# Shaping a nanobody against ferrous iron transport protein A

Our starting design is a 124-residue nanobody modelled against ferrous iron transport protein A from Caulobacteraceae. Every structure and binding outcome here comes from computer prediction, and none has been measured.

Target sequence: MSNVIQLSEARVGDRGVITHVGGGRMGEHDSELERRLLELGFVEGAQVHLIHQGIVRRDPIALRVDDMTVALRRREAANLTIQLNGPFAEAAE

Starting nanobody: QVQLQESGGGLVQPGGSLRLSCAASGRASSDDVYGWFRQAPGKGREFVASILEIVNIIDYTDSVKGRFTISRDNAKNTMYLQMNNLKPEDTATYYCARFRLGYGNSFDSPYAHWGQGTQVTVSS

Predicted starting complex, target first:
């Protein structure tokens, strides 16, 4: 039913809605990263779409957040919890 | 529909350099992924380099790192591959490609657009 993951675990093509920002340890380091993510538009309720990744190491990832394109390292994306959307029918035939 | 045209291939001695160009015509977007691939006789196509311009994500296969540089000129809608210190194993037909974003790796996508290819031969 609910398919909730850290964004760091997403595959190219996945879409979802941010349900939580934060997920690191209780520490001030996490607060700075969380502020930067919020400034980039990663807020609860925002739609995200993983559109590309580095070919060799799968890092960094390119994300569409609402109408903006943003690059993150997967370590940074681990601080974003998303609920995956159901399969979006892509033309694949 | 994007049309892709490669140029710049040729015959070069080991250690030499070439610069390949890929001119894109028709509709192209800065948030598409562009890449170079190569295919030696009797082998499958292999990834060489890619660039996603809008966020400057650049990637290379291990065997060309430090020798090849991919770049893009937005104003000219042209992508380049600067190939230095060429080796006989770099001999192949080089294709530029534009990949449609979607499920899985873009190399596996049936929606990729490909150029016609340009021959690079590294031989003494």
């Amino acid at each position: 039913m609910s398919n909730v993951i850290q964004l760091s675990e997403a595959r190219v093509g996945d879409r979802g809605v941010i349900t939580h920002v934060g997920g690191g340890r209780m520490g001030e380091h996490d607060s700075e990263l969380e502020r930067r993510l919020l400034e980039l538009g990663f807020v609860e309720g925002a739609q995200v779409h993983l559109i590309h990744q580095g070919i060799v190491r799968r890092d960094p990832i390119a994300l569409r957040v609402d109408d903006m394109t943003v690059a993150l390292r997967r370590r940074e994306a681990a601080n974003l919890t998303i609920q995956l959307n159901g399969p979006f029918a892509e033309a694949a035939e | 529909q994007v049309q892709l045209q490669e140029s710049g291939g040729g015959l070069v001695q080991p250690g030499g350099s070439l610069r390949l160009s890929c001119a894109a015509s028709g509709r192209a977007s800065s948030d598409d992924v562009y890449g170079w691939f190569r295919q030696a006789p009797g082998k499958g196509r292999e990834f060489v380099a890619s660039i996603l311009e809008i966020v400057n994500i650049i990637d290379y296969t291990d065997s060309v790192k430090g020798r090849f540089t991919i770049s893009r000129d937005n104003a000219k809608n042209t992508m380049y591959l600067q190939m230095n210190n060429l080796k006989p194993e770099d001999t192949a037909t080089y294709y530029c490609a534009r990949f449609r974003l979607g499920y899985g790796n873009s190399f596996d996508s049936p929606y990729a657009h490909w150029g016609q290819g340009t021959q690079v031969t590294v031989s003494s």

Residues are numbered sequentially along each chain, without an antibody numbering scheme.

The binder's CDR2 lies across the target's strands: L52 touches target H52, I54 touches target T69, V55 covers target T69, V70 and A71, and I57 rests on target H52, P60, A62 and A71. Binder D59 hydrogen-bonds to the backbone of target loop residues I55 and V56.

In CDR1, D31 forms a salt bridge with target R64, and V33 meets target H52. CDR3 places L101 against target I51 and H52, and F107 against target I55. From the framework, F47 also reaches target I55, while K65 sits near the like charge of target R57.

All mutations are in the binder. Each mutant is compared with the parent sequence, meaning the best design so far.

## 1. I57N+G102T+G104S

Does predicted binding rise after I57N+G102T+G104S? No, it falls sharply, and no reliable pose emerges. Asparagine puts a polar amide where I57 covered a largely nonpolar patch, a plausible cost. However, the CDR3 glycines, which only brushed the target around V12, change too, so the blame cannot be assigned.

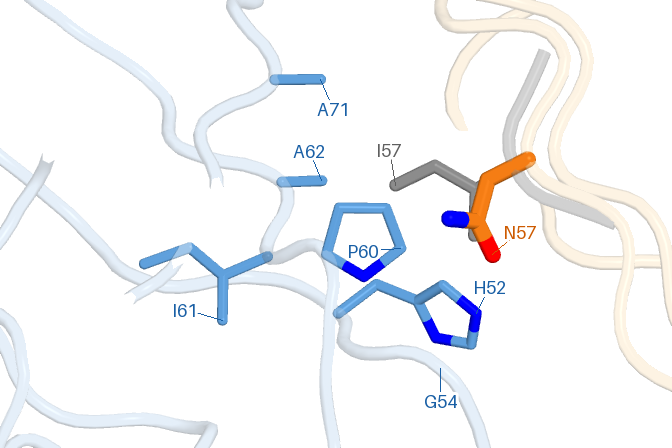
I57N on the parent's pose, with the old side chain gray, the new one orange, and target residues including H52, P60, A62 and A71 blue. Here and below, any dashes link polar atoms that lie close in one sampled model; the discussion ignores those that don't recur across predictions.

## 2. G104S

What does G104S alone do? It improves predicted binding and enters the parent sequence. The glycine grazed target V12, while serine makes no lasting contact. Elsewhere, binder N105 settles against target I55 and D31 loses its salt bridge. Serine allows fewer backbone shapes than glycine, so the benefit may come indirectly through CDR3's conformation.

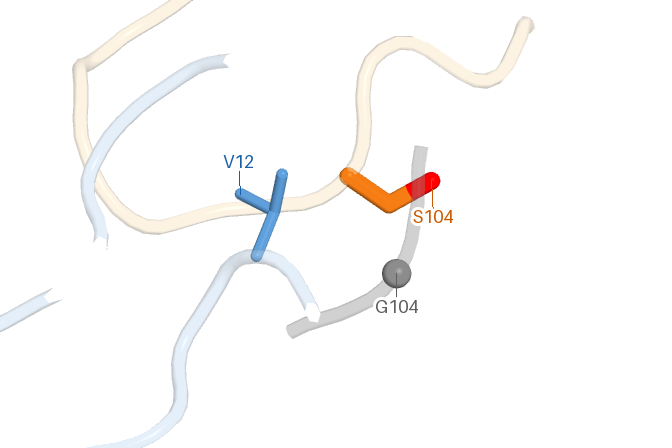
G104S beside target V12.

## 3. S50T+D59L+N105G

Imagine the parent with S50T+D59L+N105G: how would its affinity compare? It is predicted to be far lower, with no dependable placement. Leucine cannot reproduce D59's side-chain hydrogen bonds to the target backbone, and glycine removes the side chain N105 laid on target I55. Either could matter, as could branching at position 50, which skimmed the same isoleucine.

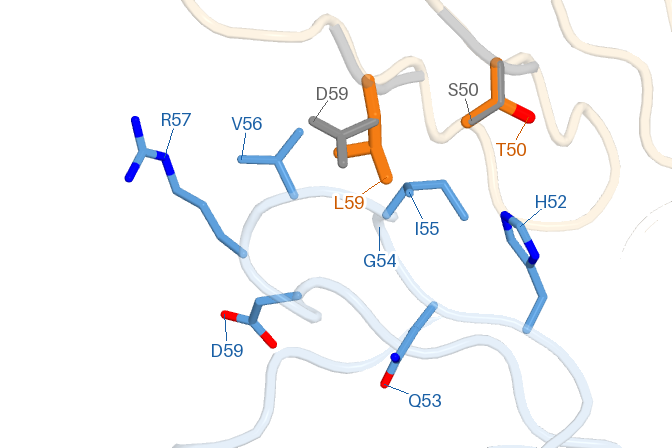
D59L and S50T on the parent's pose, near target G54, I55, V56 and R57.

## 4. D31E+E53P+S104G

Does binding strengthen with D31E+E53P+S104G? No, the prediction is weaker. The longer E31 restores a salt bridge to target R64, and binder D59 gains one with target R57. But I57 leaves target H52, N105 leaves target I55, and G102 loses a backbone hydrogen bond to target I51. Positions 53 and 104 hold no steady contact before or after, so their effects may run through loop shape. New salt bridges do not guarantee a better design.

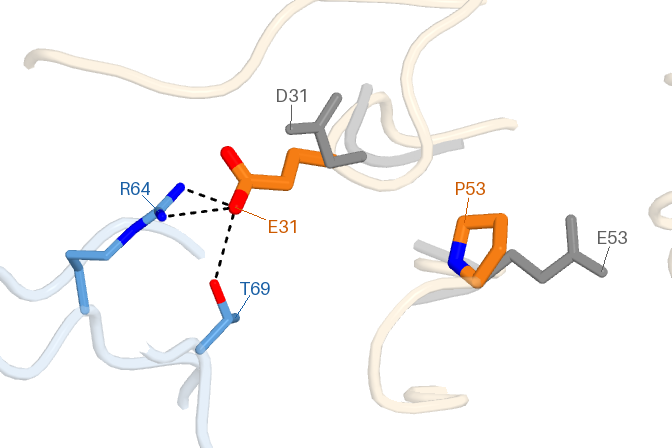
D31E and E53P, with target R64 and T69.

## 5. D31K+D59F+G102F

How would you characterise D31K+D59F+G102F? Modelled binding is severely impaired, and the pose is uncertain. Lysine brings a positive charge near target R64, F59 cannot accept D59's hydrogen bonds, and F102 adds bulk where glycine's backbone bonded to target I51. All are plausible liabilities.

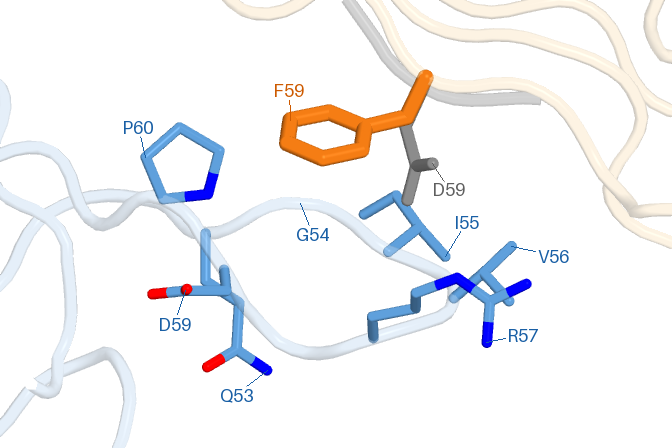
D59F on the parent's pose, beside the target loop containing G54, I55, V56 and R57.

## 6. V33A+L52R+Y103N

Suppose only V33A+L52R+Y103N separates a mutant from the parent: where would its affinity lie? Far lower, by prediction, with no convincing complex. Binder V33 and L52 both rested on target H52. Shrinking one and charging the other may spoil that nonpolar cover, although Y103, which skimmed target V12, also changes.

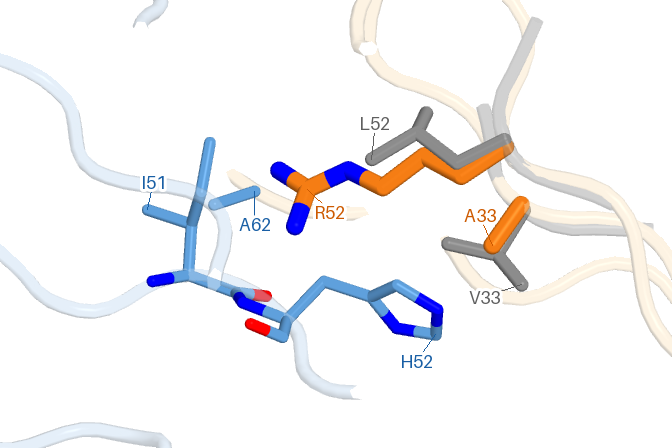
L52R and V33A on the parent's pose, near target I51, H52 and A62.

## 7. D32Y+I54L+I57M

Does computed binding rise with D32Y+I54L+I57M? Yes, and all three mutations carry forward. D32 had no stable partner, whereas Y32 lies against target E93 and hydrogen-bonds to it. L54 keeps the contact with target T69, and flexible M57 adds target Q53 and A71 to those isoleucine held.

CDR3 also shifts, giving up G102's bond to target I51 and N105's contact with target I55. Now R100 touches target E93, Y103 pairs backbone to backbone with target A91, and N105 and Y111 lie by target E90. Engaging this C-terminal tail may explain the gain, but no single mutation can claim it.

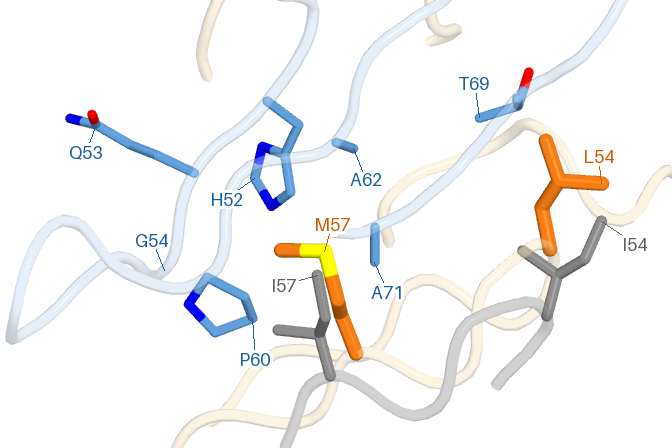
I57M and I54L, with target H52, Q53, P60, A62, T69 and A71.

## 8. L101Y

What is the effect of L101Y? Predicted binding is badly impaired, with no trustworthy pose. Leucine sat against target I51, and this lone substitution suggests that the spot cannot accommodate a large aromatic ring with a polar tip.

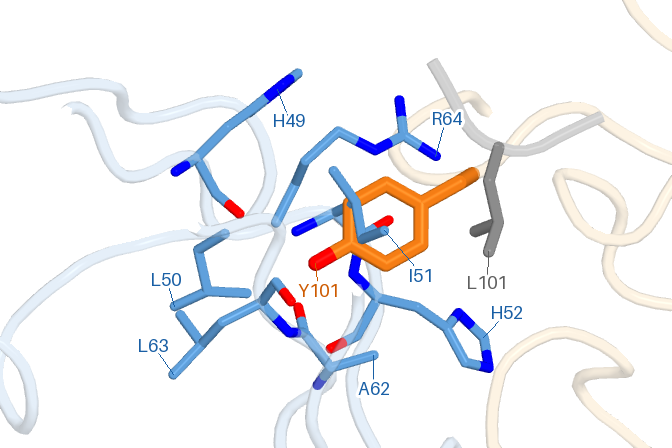
L101Y on the parent's pose, near target L50, I51, H52 and R64.

## 9. F99R+Y103D+N105Y

Picture the parent carrying F99R+Y103D+N105Y: how does its affinity compare? The prediction is lower. R99 hydrogen-bonds to target H52, which phenylalanine only grazed, and M57 picks up target I61. However, D103 loses tyrosine's hold on target A91 through E93, and Y105 loses asparagine's contacts with target V12, F88 and E90. Binder Y32 and R100 also release target E93. The lost tail contacts appear to outweigh the gains.

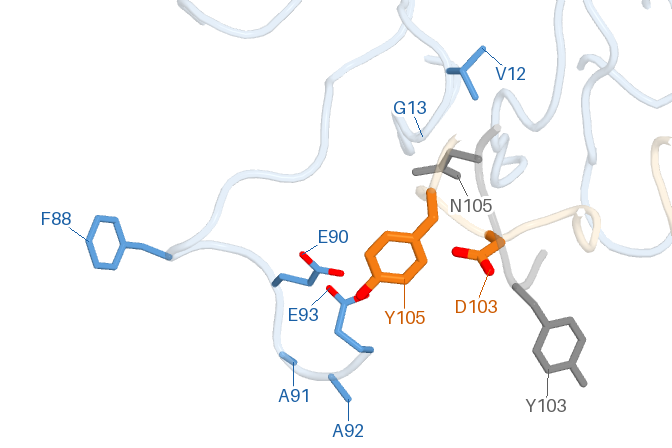
N105Y and Y103D, with target V12, F88 and E90 through E93.

## 10. L101V+N105D+Y111D

Does binding rise after L101V+N105D+Y111D? No, it is predicted to stay about flat, and the parent is kept. The smaller V101 still touches target I51. D105 retains only target V12, D111 gives up tyrosine's contacts with target E90 through A92, and binder Y32 and R100 leave target E93. The contacts do not explain why these losses cost so little.

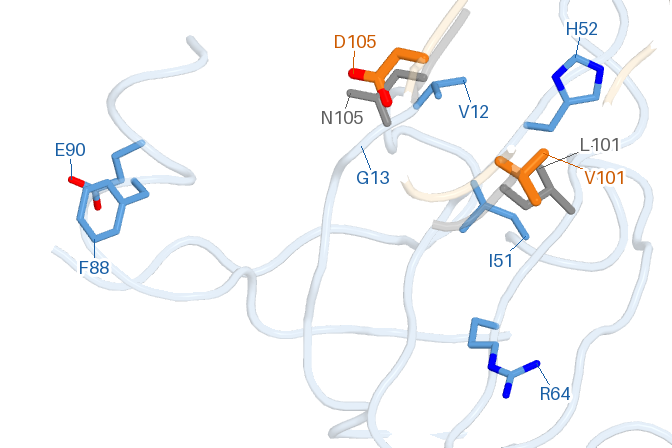
N105D and L101V, with target V12, I51, F88 and E90.

## 11. Y32F+S104G+N105G

How does Y32F+S104G+N105G fare? Modelled binding suffers greatly, and the placement becomes unreliable. Phenylalanine lacks the hydroxyl that Y32 offered target E93, while G105 has no side chain to lay against target V12, F88 and E90. Adjacent glycines may also leave CDR3 too flexible.

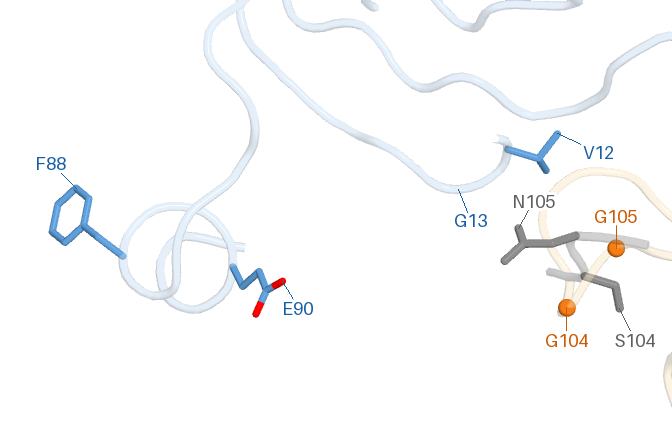
N105G and S104G on the parent's pose, near target V12, F88 and E90.

## 12. M57I+R100H+L101P

Imagine changing only M57I+R100H+L101P: what happens to affinity? It is predicted to be higher, and this mutant becomes the parent sequence. The restored I57 trades target H52 and Q53 for I61, keeping P60, A62 and A71. H100 still touches target E93, P101 still touches target I51, and binder D59 gains a hydrogen bond to the backbone of target R57. Proline might steady CDR3, but its contribution is not isolated.

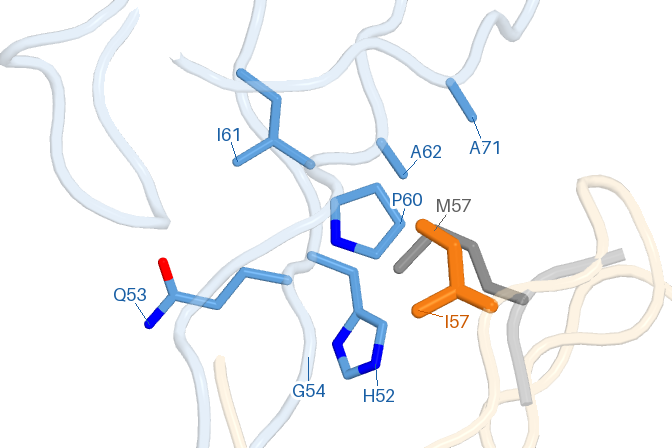
M57I among target H52, Q53, P60, I61, A62 and A71.

## 13. N105D

Does N105D by itself raise binding? No, predicted binding falls. Asparagine lay against target V12, F88 and E90, with a backbone hydrogen bond to E90, while aspartate merely brushes V12. Binder Y32 and H100 also lose target E93. A negative charge may unsettle the acidic tail, though mutant 10 carried N105D without a net penalty, so the cost seems to depend on context.

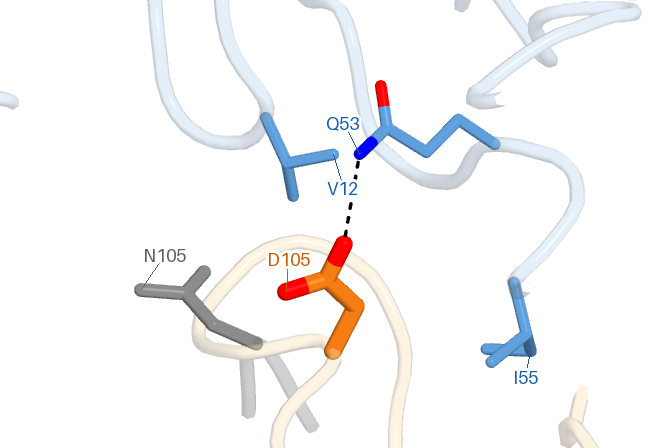
N105D, with the parent laid onto the new pose, near target V12, Q53 and I55.

## 14. L54I+P101I+Y103T

What outcome follows L54I+P101I+Y103T? Computed binding is heavily impaired. The isoleucines preserve the contacts with target T69 and I51, but T103 loses tyrosine's grip on target A91 through E93. Binder Y32 releases target E93, and D59 loses its bond to the backbone of target R57. Position 103 is a natural suspect, though the others may contribute.

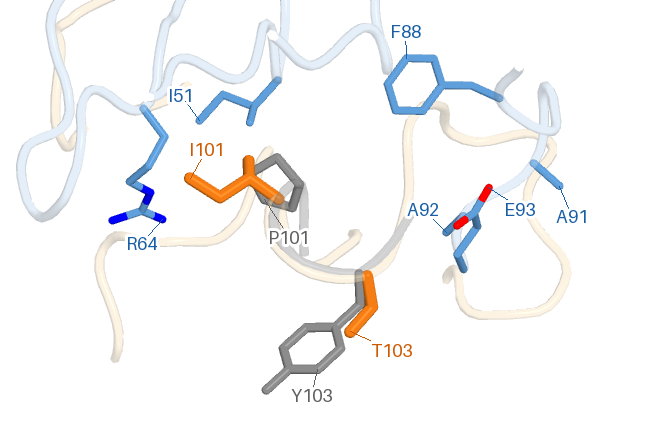
Y103T and P101I, with target I51, F88, A91, A92 and E93.

## 15. Y103T

With Y103T as the only difference, how would affinity compare? It is predicted to be lower, though less drastically than in mutant 14. Threonine only grazes target V12, losing the backbone bond to target A91 and the contacts with A92 and E93. Binder Y32 and H100 let go of target E93 too. The tyrosine ring therefore seems to hold the tail where its neighbours can reach it.

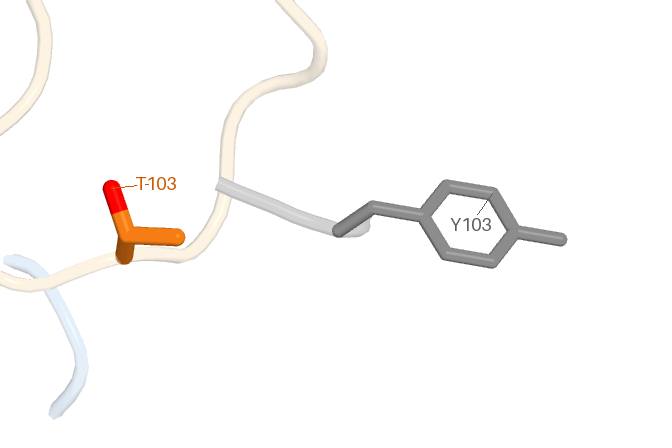
Y103T, with the parent laid onto the new pose and no target residue close enough to draw.

## 16. G102D+Y103V+Y111D

Does binding improve with G102D+Y103V+Y111D? No, the prediction drops steeply. D102 forms a salt bridge with target R64, where glycine only skimmed target F88. Yet neither V103 nor D111 keeps its tyrosine's tail contacts, Y32 leaves target E93, and binder D59 loses its salt bridge to target R57 while gaining contact with target I55. The new charge pair seems a poor exchange for the aromatic surfaces.

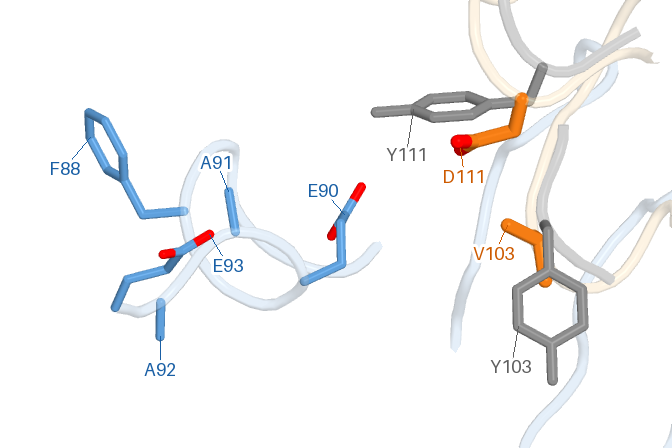
Y103V and Y111D, with target F88 and E90 through E93.

## 17. S50Y+N105L+P110N

How would you describe S50Y+N105L+P110N? Predicted binding is much weaker, and no pose is secure. Tyrosine may crowd target I55, which serine only brushed. Leucine replaces N105's polar amide beside target E90, and removing P110, at the edge of that same glutamate, may loosen CDR3.

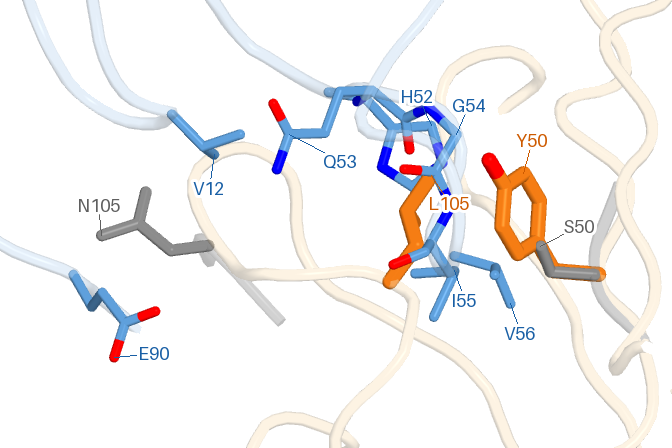
N105L and S50Y on the parent's pose, near target V12, I55, V56 and E90.

## 18. S50W+L52S+H100K

Consider a version differing by S50W+L52S+H100K: where does its affinity stand? Far below the parent's in the prediction, with no credible placement. Tryptophan adds bulk beside target I55, and serine removes L52's nonpolar contact with target H52. Lysine could in principle pair with target E93, which H100 touched, but any benefit is hidden in this combination.

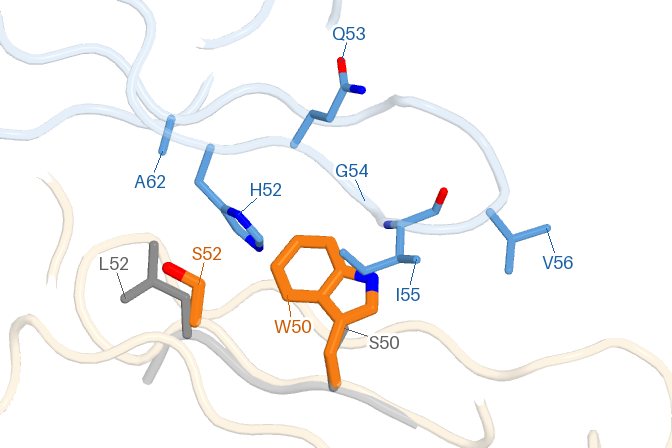
S50W and L52S on the parent's pose, near target H52, I55 and V56.

## 19. L54F+G102N+Y103D

Does binding rise after L54F+G102N+Y103D? No, it is predicted to fall a long way, leaving the pose unresolved. D103 replaces the ring that held target A91 through E93 with a charge that may repel the tail. Extra bulk at position 54, against target T69, and at position 102, beside target F88, could add to the damage.

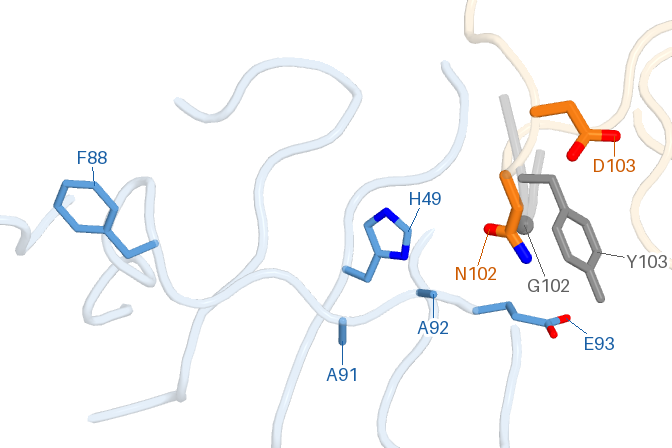
Y103D and G102N on the parent's pose, near target F88, A91, A92 and E93.

## What this target wants from a binder

The best design is mutant 12, which differs from the start by D32Y+I54L+R100H+L101P+G104S. Its predicted binding is far better, and its interface is modelled with confidence.

Final nanobody: QVQLQESGGGLVQPGGSLRLSCAASGRASSDYVYGWFRQAPGKGREFVASILELVNIIDYTDSVKGRFTISRDNAKNTMYLQMNNLKPEDTATYYCARFHPGYSNSFDSPYAHWGQGTQVTVSS

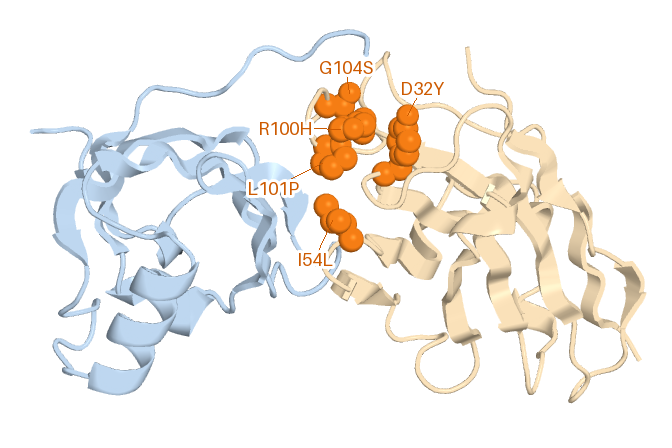
The final complex, with the target pale blue, the binder pale orange, and side chains that differ from the start as orange spheres.

The predictions favor medium-sized nonpolar side chains over the target's strands: binder V33 and L52 on target H52, L54 and V55 around target T69, and isoleucine or methionine at 57 over target P60, A62 and A71. Against target I51, binder position 101 accommodates proline, leucine or valine. At the target's G54 to R57 loop, the favored arrangement is binder D59 accepting backbone hydrogen bonds and pairing with R57, with F47 covering I55 and V56.

For the target's acidic tail, the predictions favor tyrosines at binder positions 32, 103 and 111, alongside H100 and neutral N105, with serine at 104 perhaps shaping the loop. Single mutations support Y103, S104 and N105 directly, while the other preferences rest mainly on contacts and combined changes.

They disfavor tyrosine at 101, threonine at 103 and, in the final design, aspartate at 105. Less certainly, they warn against bulk at 50 or 102, polar residues at 52 or 57, nonpolar replacements for D59, and gaining a salt bridge to target R64 at the expense of existing packing and hydrogen bonds.